Side-chain substitutions in a minibinder against a DUF3426 domain-containing protein

The starting design is a helical minibinder of 87 residues that lays its first two helices against the target, a DUF3426 domain-containing protein. Helix 1 runs along a target helix, while helix 2 spans the end of that helix and the neighbouring strands. All structures and binding outcomes described here come from computed models of the complex, not from measurement.

Target sequence: MKSVLEKVFHGALYGLGFGIIVGGIFYYLTNRLSNEAMSQFSTAPDAVEISSHRKLERDGKLLILGELKNTSDDDARGIWVTVDLYLDNEFVKQCEESVRGTLAPGESRNVEISCGGGCKNNPIVEHDTYEIFITSY

Starting design: FIELLMSQIGDKMLARLEGLRAKGHPHAVAPSFERQMEGLAAYVQRLAGEMSSEEARRELYEQFAKVQARLQAFVDEVEEEIRRASN

Predicted structure:
Amino acid sequence: MKSVLEKVFHGALYGLGFGIIVGGIFYYLTNRLSNEAMSQFSTAPDAVEISSHRKLERDGKLLILGELKNTSDDDARGIWVTVDLYLDNEFVKQCEESVRGTLAPGESRNVEISCGGGCKNNPIVEHDTYEIFITSY
Amino acid sequence: FIELLMSQIGDKMLARLEGLRAKGHPHAVAPSFERQMEGLAAYVQRLAGEMSSEEARRELYEQFAKVQARLQAFVDEVEEEIRRASN
Repeated sequence: MKSVLEKVFHGALYGLGFGIIVGGIFYYLTNRLSNEAMSQFSTAPDAVEISSHRKLERDGKLLILGELKNTSDDDARGIWVTVDLYLDNEFVKQCEESVRGTLAPGESRNVEISCGGGCKNNPIVEHDTYEIFITSY
Repeated sequence: FIELLMSQIGDKMLARLEGLRAKGHPHAVAPSFERQMEGLAAYVQRLAGEMSSEEARRELYEQFAKVQARLQAFVDEVEEEIRRASN
């Protein structure tokens, strides 16, 4: 085999390898930047857990009371808690509440989600079950 | 560079919306989209304010519009699925 062809082949392999490494580093750095950008919008949904919740109807108001816990190693901010109300397995209403400030790692906090009553334009709707979950944005 | 960054942001935002549907929370998709787009808009405005090039700013806003359209298409898909399930 011609020595020139072998050297050209090895040069092409090193060039391809260098291009893959440089492209990979660029992609990795851009991905890190996009992750940092995303952290300004929302906390990952799995970072905060709902440790307990219950429904309370008081004084014509429907409230869902929950306890949140930050089970991650990072501060959690931009937390929204959502409640879906159902009647006979049919969605009838969604309620939501934002959690003020930041939850430190391991911190627990109580949240109160208003799901109706207390004003004429937001009556309590008929329901038999609810779901509660984190919808961080 | 701007295109790749915004595309990756779009991919991550879409993954969060897809996760809501996959977990059985399709009614939360549209509100989450609205909140995420508000956050992205604020980020884009801040980033544009630090750019000195008109061409870079134009590309940034063009890519922002593409992300919005892409996520809106997914939201519309989910809302159609909800309508079918209620009929």

Each mutant is compared with its parent, the best design up to that point, and substitutions are always in the binder.

The first mutant is Lys12→Arg + Ala28→Tyr. Lys12, in helix 1, hydrogen-bonds to target Asn31 and Ser34 and lies against Asn35 and Met38, while Ala28, in helix 2, rests on target Phe133. Predicted affinity is far lower. No reliable binding arrangement emerges; tyrosine may be too large for the alanine site, but the two effects cannot be separated.

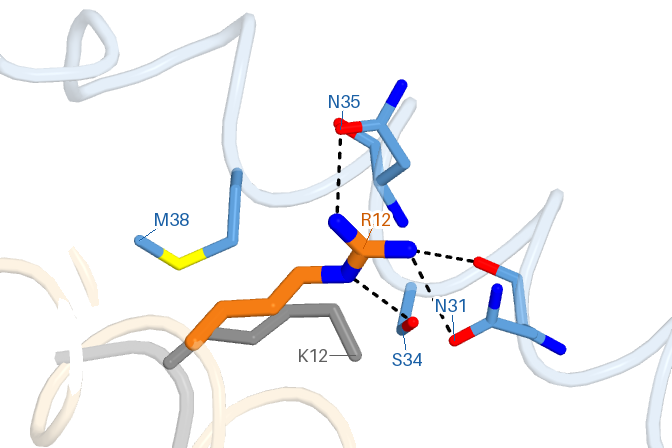
Lys12→Arg beside target Asn31, Ser34, Asn35 and Met38, with the old side chain gray, the new one orange and target residues blue. Dashes in these pictures mark polar contacts in a single prediction; the text counts only contacts that most of the models share.

Arg35→Phe replaces a helix 2 residue that lies on target Trp80 and Tyr137, forms a salt bridge with Glu96 and hydrogen-bonds to Thr135. Computed binding goes down. Phenylalanine retains only the Trp80 contact, suggesting that this site rewards arginine's charged, hydrogen-bonding tip as well as its packing surface.

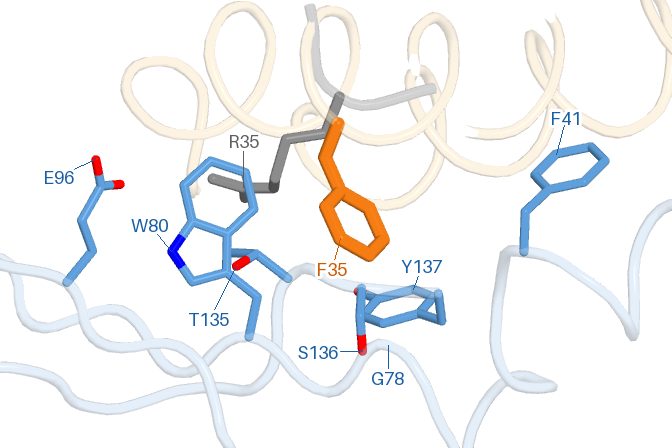
Arg35→Phe among target Trp80, Glu96, Thr135 and Tyr137.

Leu40→Met alters a helix 2 side chain that sits against target Phe41. Predicted affinity is essentially unchanged, and the parent is kept. Methionine only grazes the ring, so the site appears to tolerate another nonpolar residue of similar size without profiting from it.

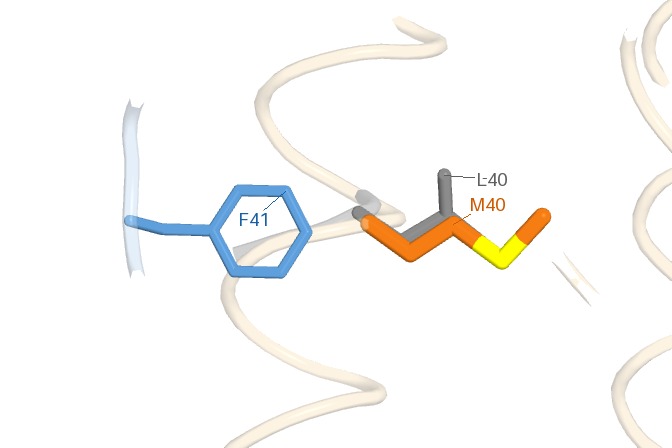
Leu40→Met next to target Phe41.

Leu4→Val + Leu20→Lys changes both ends of helix 1. Leu4 contacts target Phe26, Tyr27 and Thr30, whereas Leu20 hardly reaches target Thr135. The mutant is a better predicted binder and becomes the parent. Val4 gives up Tyr27, but Lys20 lies along target Tyr137 and hydrogen-bonds to its backbone. Among other shifts, binder Met13 gains target Phe41. The new lysine anchor is a plausible cause, although neither substitution is tested alone.

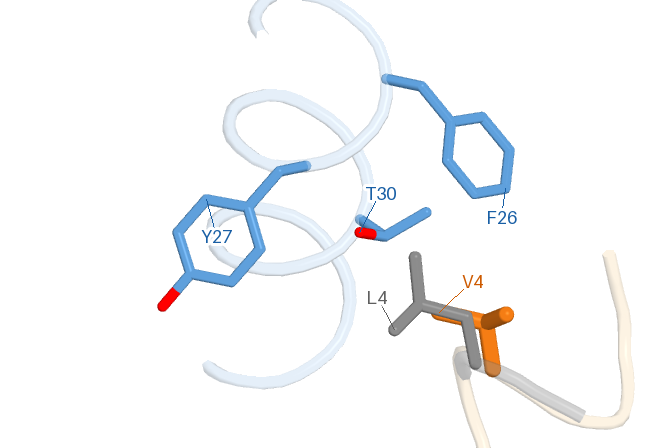
Leu4→Val with target Phe26, Tyr27 and Thr30.

In Arg16→Gln + Pro31→Ala, the outgoing arginine contacts target Met38, Pro45 and Tyr137 and hydrogen-bonds to Ser42 and the Thr43 backbone. The proline meets target Gln94 and Thr135. Computed binding drops sharply, and the binder cannot be placed with confidence. Lost arginine contacts, lost proline rigidity or both could be responsible.

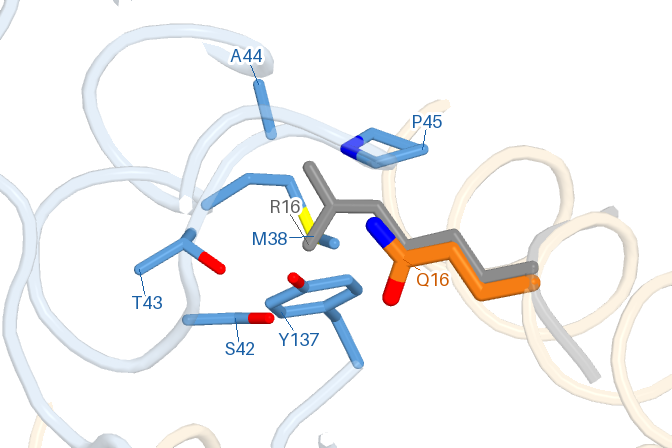
Arg16→Gln near target Met38, Ser42, Thr43, Pro45 and Tyr137.

Arg16→Asn + Gln36→Asn removes the same arginine, together with a helix 2 glutamine that touches target Ser42 and Tyr137 and bonds to the latter's backbone. Predicted affinity is higher, and both substitutions are carried forward. Asn16 rests on Tyr137, while Asn36 makes only glancing contact. Binder Ser32 moves its hydrogen bond from the backbone of target Tyr137 to that of Thr135, and binder His25 regains an earlier contact with target Phe133. Arg16 is therefore dispensable in this combination, perhaps because the shorter pair lets the binder settle differently on the target.

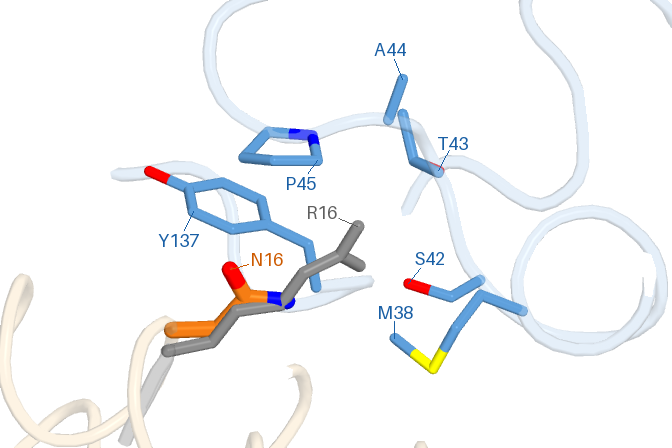
Arg16→Asn near target Met38, Ser42, Thr43, Pro45 and Tyr137.

Gly19→Ala adds a methyl group at a helix 1 position with no consistent target contact. Computed binding goes up, making this the new parent. Ala19 merely brushes target Tyr137, so the gain may owe more to alanine's stronger preference for a helix than to direct packing.

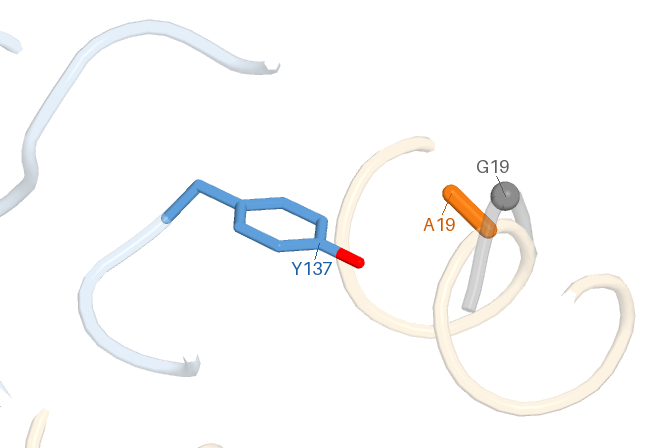
Gly19→Ala beside target Tyr137.

Val4→Arg + Leu5→Tyr + Gly24→Asn involves the start of helix 1 and the loop after that helix. Val4 sits on target Phe26 and Thr30, Leu5 on target Leu33 and Ser34, and Gly24 just reaches target Glu131. The result is a much poorer predicted binder. Arg4 keeps only Phe26, Tyr5 has the same partners as leucine, and Asn24 has no steady partner. Binder Ser32 and Arg35 also lose hydrogen bonds to target Thr135. Charge and bulk on a largely nonpolar patch may shift the whole binder.

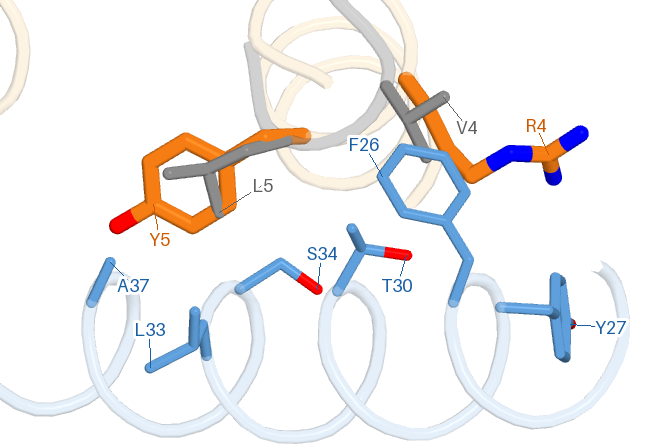
Val4→Arg + Leu5→Tyr along target Phe26, Thr30, Leu33 and Ser34.

His25→Ile + His27→Tyr + Arg35→Ala concerns the surface facing the strands. His25 lies on target Phe133, His27 meets target Phe91 and bonds through its backbone to Gln94, and Arg35 engages target Trp80, Glu96 and Thr135. Predicted affinity is much lower, with no dependable model of the complex. Removing the salt bridge probably contributes, as Arg35→Phe suggests, but the histidine replacements may matter too.

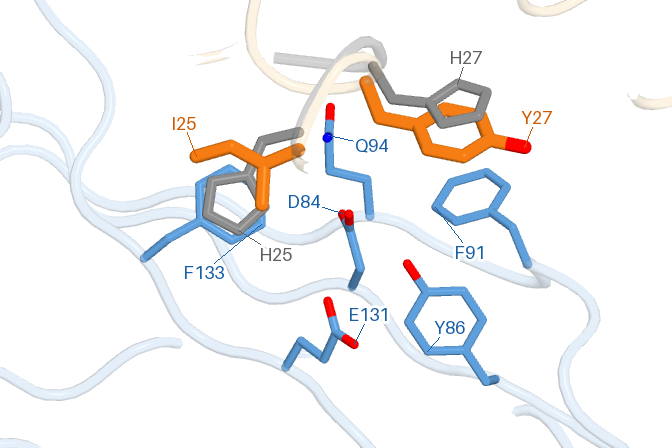
His25→Ile + His27→Tyr with target Phe91, Gln94 and Phe133.

In Phe1→Met + Glu38→Ala + Met51→Leu, only the terminal phenylalanine has steady target partners, namely Phe26, Thr30 and Leu33. Computed binding rises, and all three substitutions pass into the parent. Met1 only skims Phe26, and Ala38 and Leu51 stay out of the interface. The contacts do not explain the gain, which might arise within the binder's own fold.

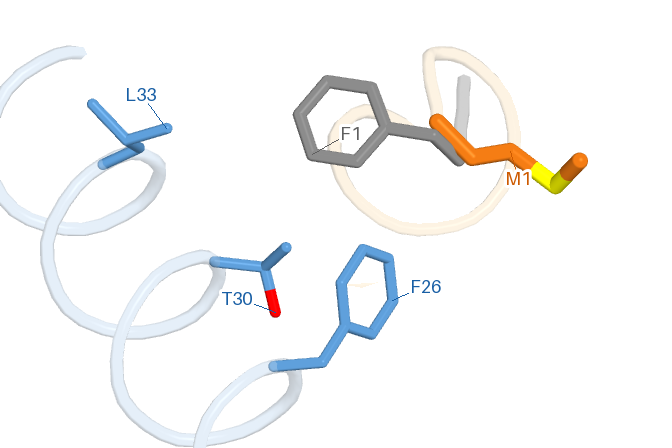
Phe1→Met by target Phe26, Thr30 and Leu33.

Met13→Tyr puts a ring where a flexible helix 1 side chain fits against target Met38 and Phe41. This mutant is a poorer predicted binder. Tyr13 keeps Met38 but trades Phe41 for target Tyr137, which binder Lys20 no longer lies against, and the bond from binder Ser32 to target Thr135 disappears. The rigid ring seems to disturb its neighbours in a space that methionine fills comfortably.

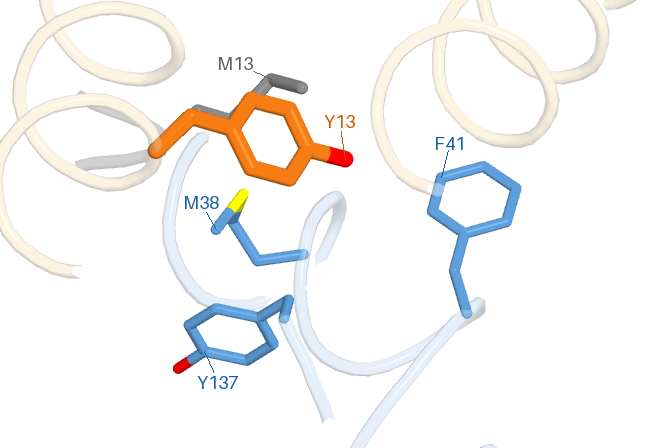
Met13→Tyr among target Met38, Phe41 and Tyr137.

Leu40→Lys exchanges the leucine on target Phe41 for a charged residue. Computed binding falls steeply, and the binder's position becomes uncertain. Since methionine is tolerated here, the likely cause is the cost of taking a charge out of water into a nonpolar contact.

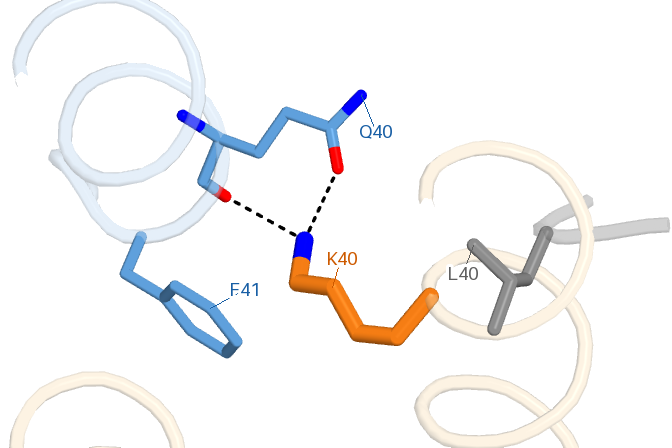
Leu40→Lys beside target Gln40 and Phe41.

Ile9→Tyr + Asn16→Val changes helix 1 where isoleucine meets target Ser34 and Ala37 and asparagine meets target Tyr137. Predicted affinity is far below the parent's. Tyr9 contacts target Met38 and Phe41 instead, and Val16 also turns to Phe41. Binder Lys20 loses its packing on Tyr137, and binder Ser32 its bond to target Thr135. Tyrosine may not fit over the small serine and alanine, though the valine could share responsibility.

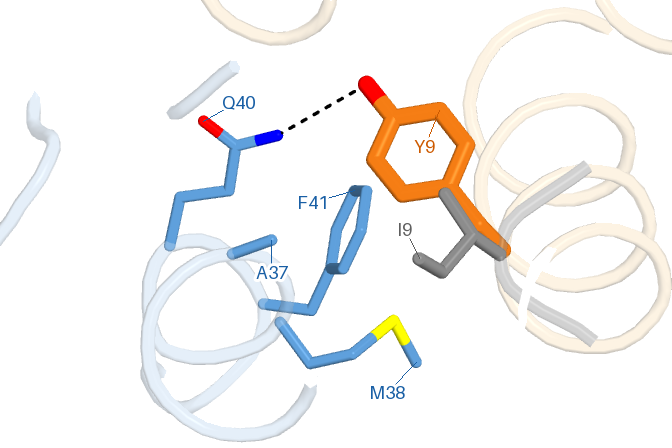
Ile9→Tyr with target Ala37, Met38, Gln40 and Phe41, the old binder being superimposed on the new pose.

Gly39→Leu introduces a side chain where helix 2 lightly touches target Phe41. Computed binding goes down markedly. Leu39 does pack against the ring, but binder Lys20 comes off the side of target Tyr137 and the Ser32 hydrogen bond is again lost. Glycine probably permits a close approach that leucine obstructs, so an added contact need not be a net gain.

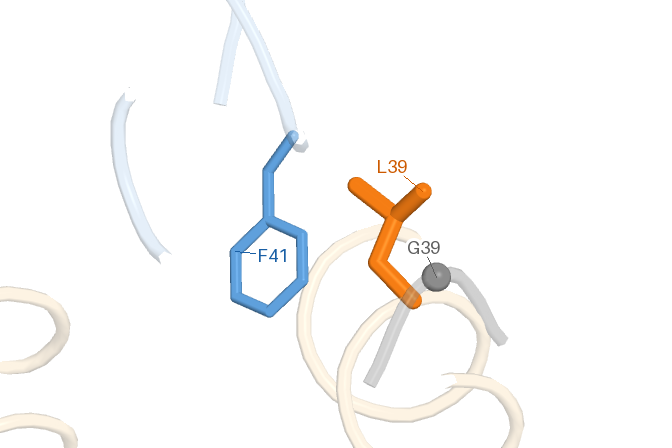
Gly39→Leu next to target Phe41.

In Lys20→Leu + Asn36→Gln + Ala69→Asp, the first two positions revert to their starting residues. Lys20 contacts target Thr135 and Tyr137 and bonds to the Tyr137 backbone, Asn36 sits loosely near target Phe41, Ser42, Ser136 and Tyr137, and Ala69, in helix 3, has no steady target contact. The mutant is a far poorer predicted binder. Gln36 reaches Tyr137, but Leu20 makes little contact, and the Lys20 and Ser32 hydrogen bonds are gone. This fits a role for those bonds, although aspartate might also destabilise helix 3.

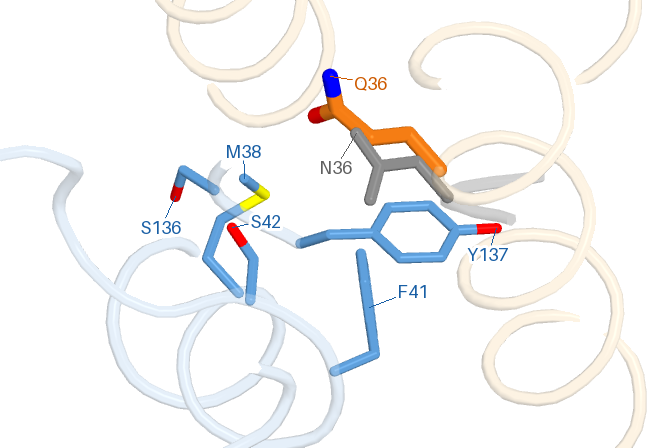
Asn36→Gln with target Phe41, Ser42, Ser136 and Tyr137.

Ile9→Met + Lys20→Ala + Arg46→Lys replaces the isoleucine on target Ser34 and Ala37, the same lysine, and a helix 2 arginine that hydrogen-bonds to target Gln40. Predicted affinity is much lower. Met9 extends its contacts to target Met38 and Phe41, while binder Leu40 loses Phe41. Ala20 touches target Tyr137 without bonding to it, Lys46 leaves Gln40, and Ser32 loses its bond. The wider packing apparently fails to offset these losses.

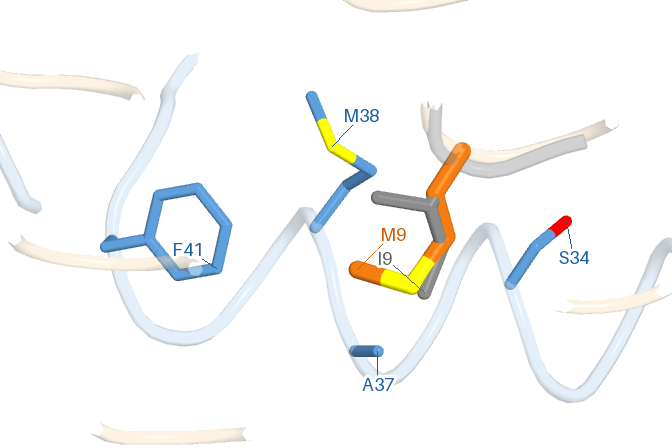
Ile9→Met along target Ser34, Ala37, Met38 and Phe41.

Lys12→Arg + Asn36→Leu alters the lysine that bonds to target Asn31 and lies on Ser34, Asn35 and Met38, along with the loosely engaged asparagine. Computed binding declines greatly. Arg12 preserves the packing and bonds to Ser34 and the Asn31 backbone, Leu36 only grazes target Met38 and Phe41, and the Ser32 bond is lost. Leucine may suit the partly polar surroundings badly, but both mutants containing Arg12 fare poorly, so the cause remains open.

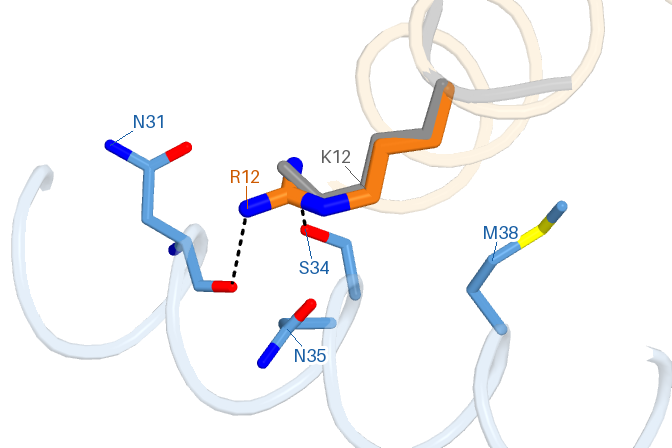
Lys12→Arg with target Asn31, Ser34, Asn35 and Met38.

The best design overall carries Phe1→Met + Leu4→Val + Arg16→Asn + Gly19→Ala + Leu20→Lys + Gln36→Asn + Glu38→Ala + Met51→Leu. Its predicted affinity is far higher than that of the starting design, and its interface is modelled with confidence.

Final design: MIEVLMSQIGDKMLANLEAKRAKGHPHAVAPSFERNMAGLAAYVQRLAGELSSEEARRELYEQFAKVQARLQAFVDEVEEEIRRASN

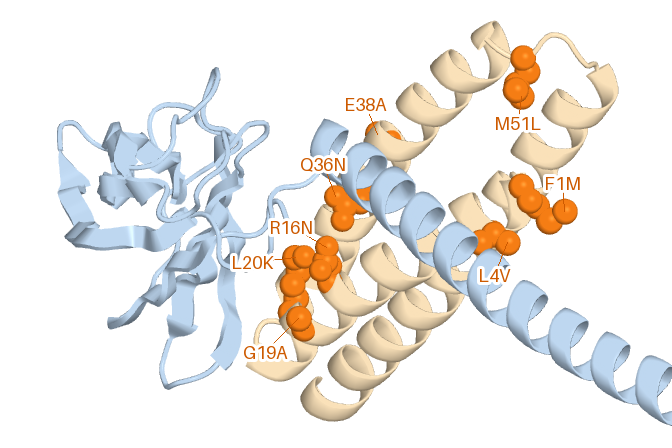
The final complex, with the target pale blue, the binder pale orange and side chains that differ from the start as orange spheres.

Along the target helix, the predictions favour moderately sized nonpolar residues at binder positions 4, 5, 9, 13 and 40, covering the surface from target Phe26 to Phe41. Binder Gln8, Lys12 and Arg46 line this stripe with hydrogen bonds. On the strands, they favour binder Arg35 against target Trp80 and Glu96, with binder His25, His27 and Ala28 retained over target Phe133 and Phe91. Binder Lys23 pairs with target Asp46, though it is never varied.

Around target Thr135 and Tyr137, the favoured combination is Lys20 and Ser32 bonding to the target backbone, short polar residues at positions 16 and 36, and alanine at 19. Loss of the Ser32 bond repeatedly accompanies lower predicted affinity, whether as a cause or as a sign of a shifted binder. The predictions argue against charge at position 40, bulk at 39, and an aromatic ring at 13 or 35. Less firmly, because the substitutions come in combination, they also disfavour charge at position 4 and large rings at 5, 9 and 28.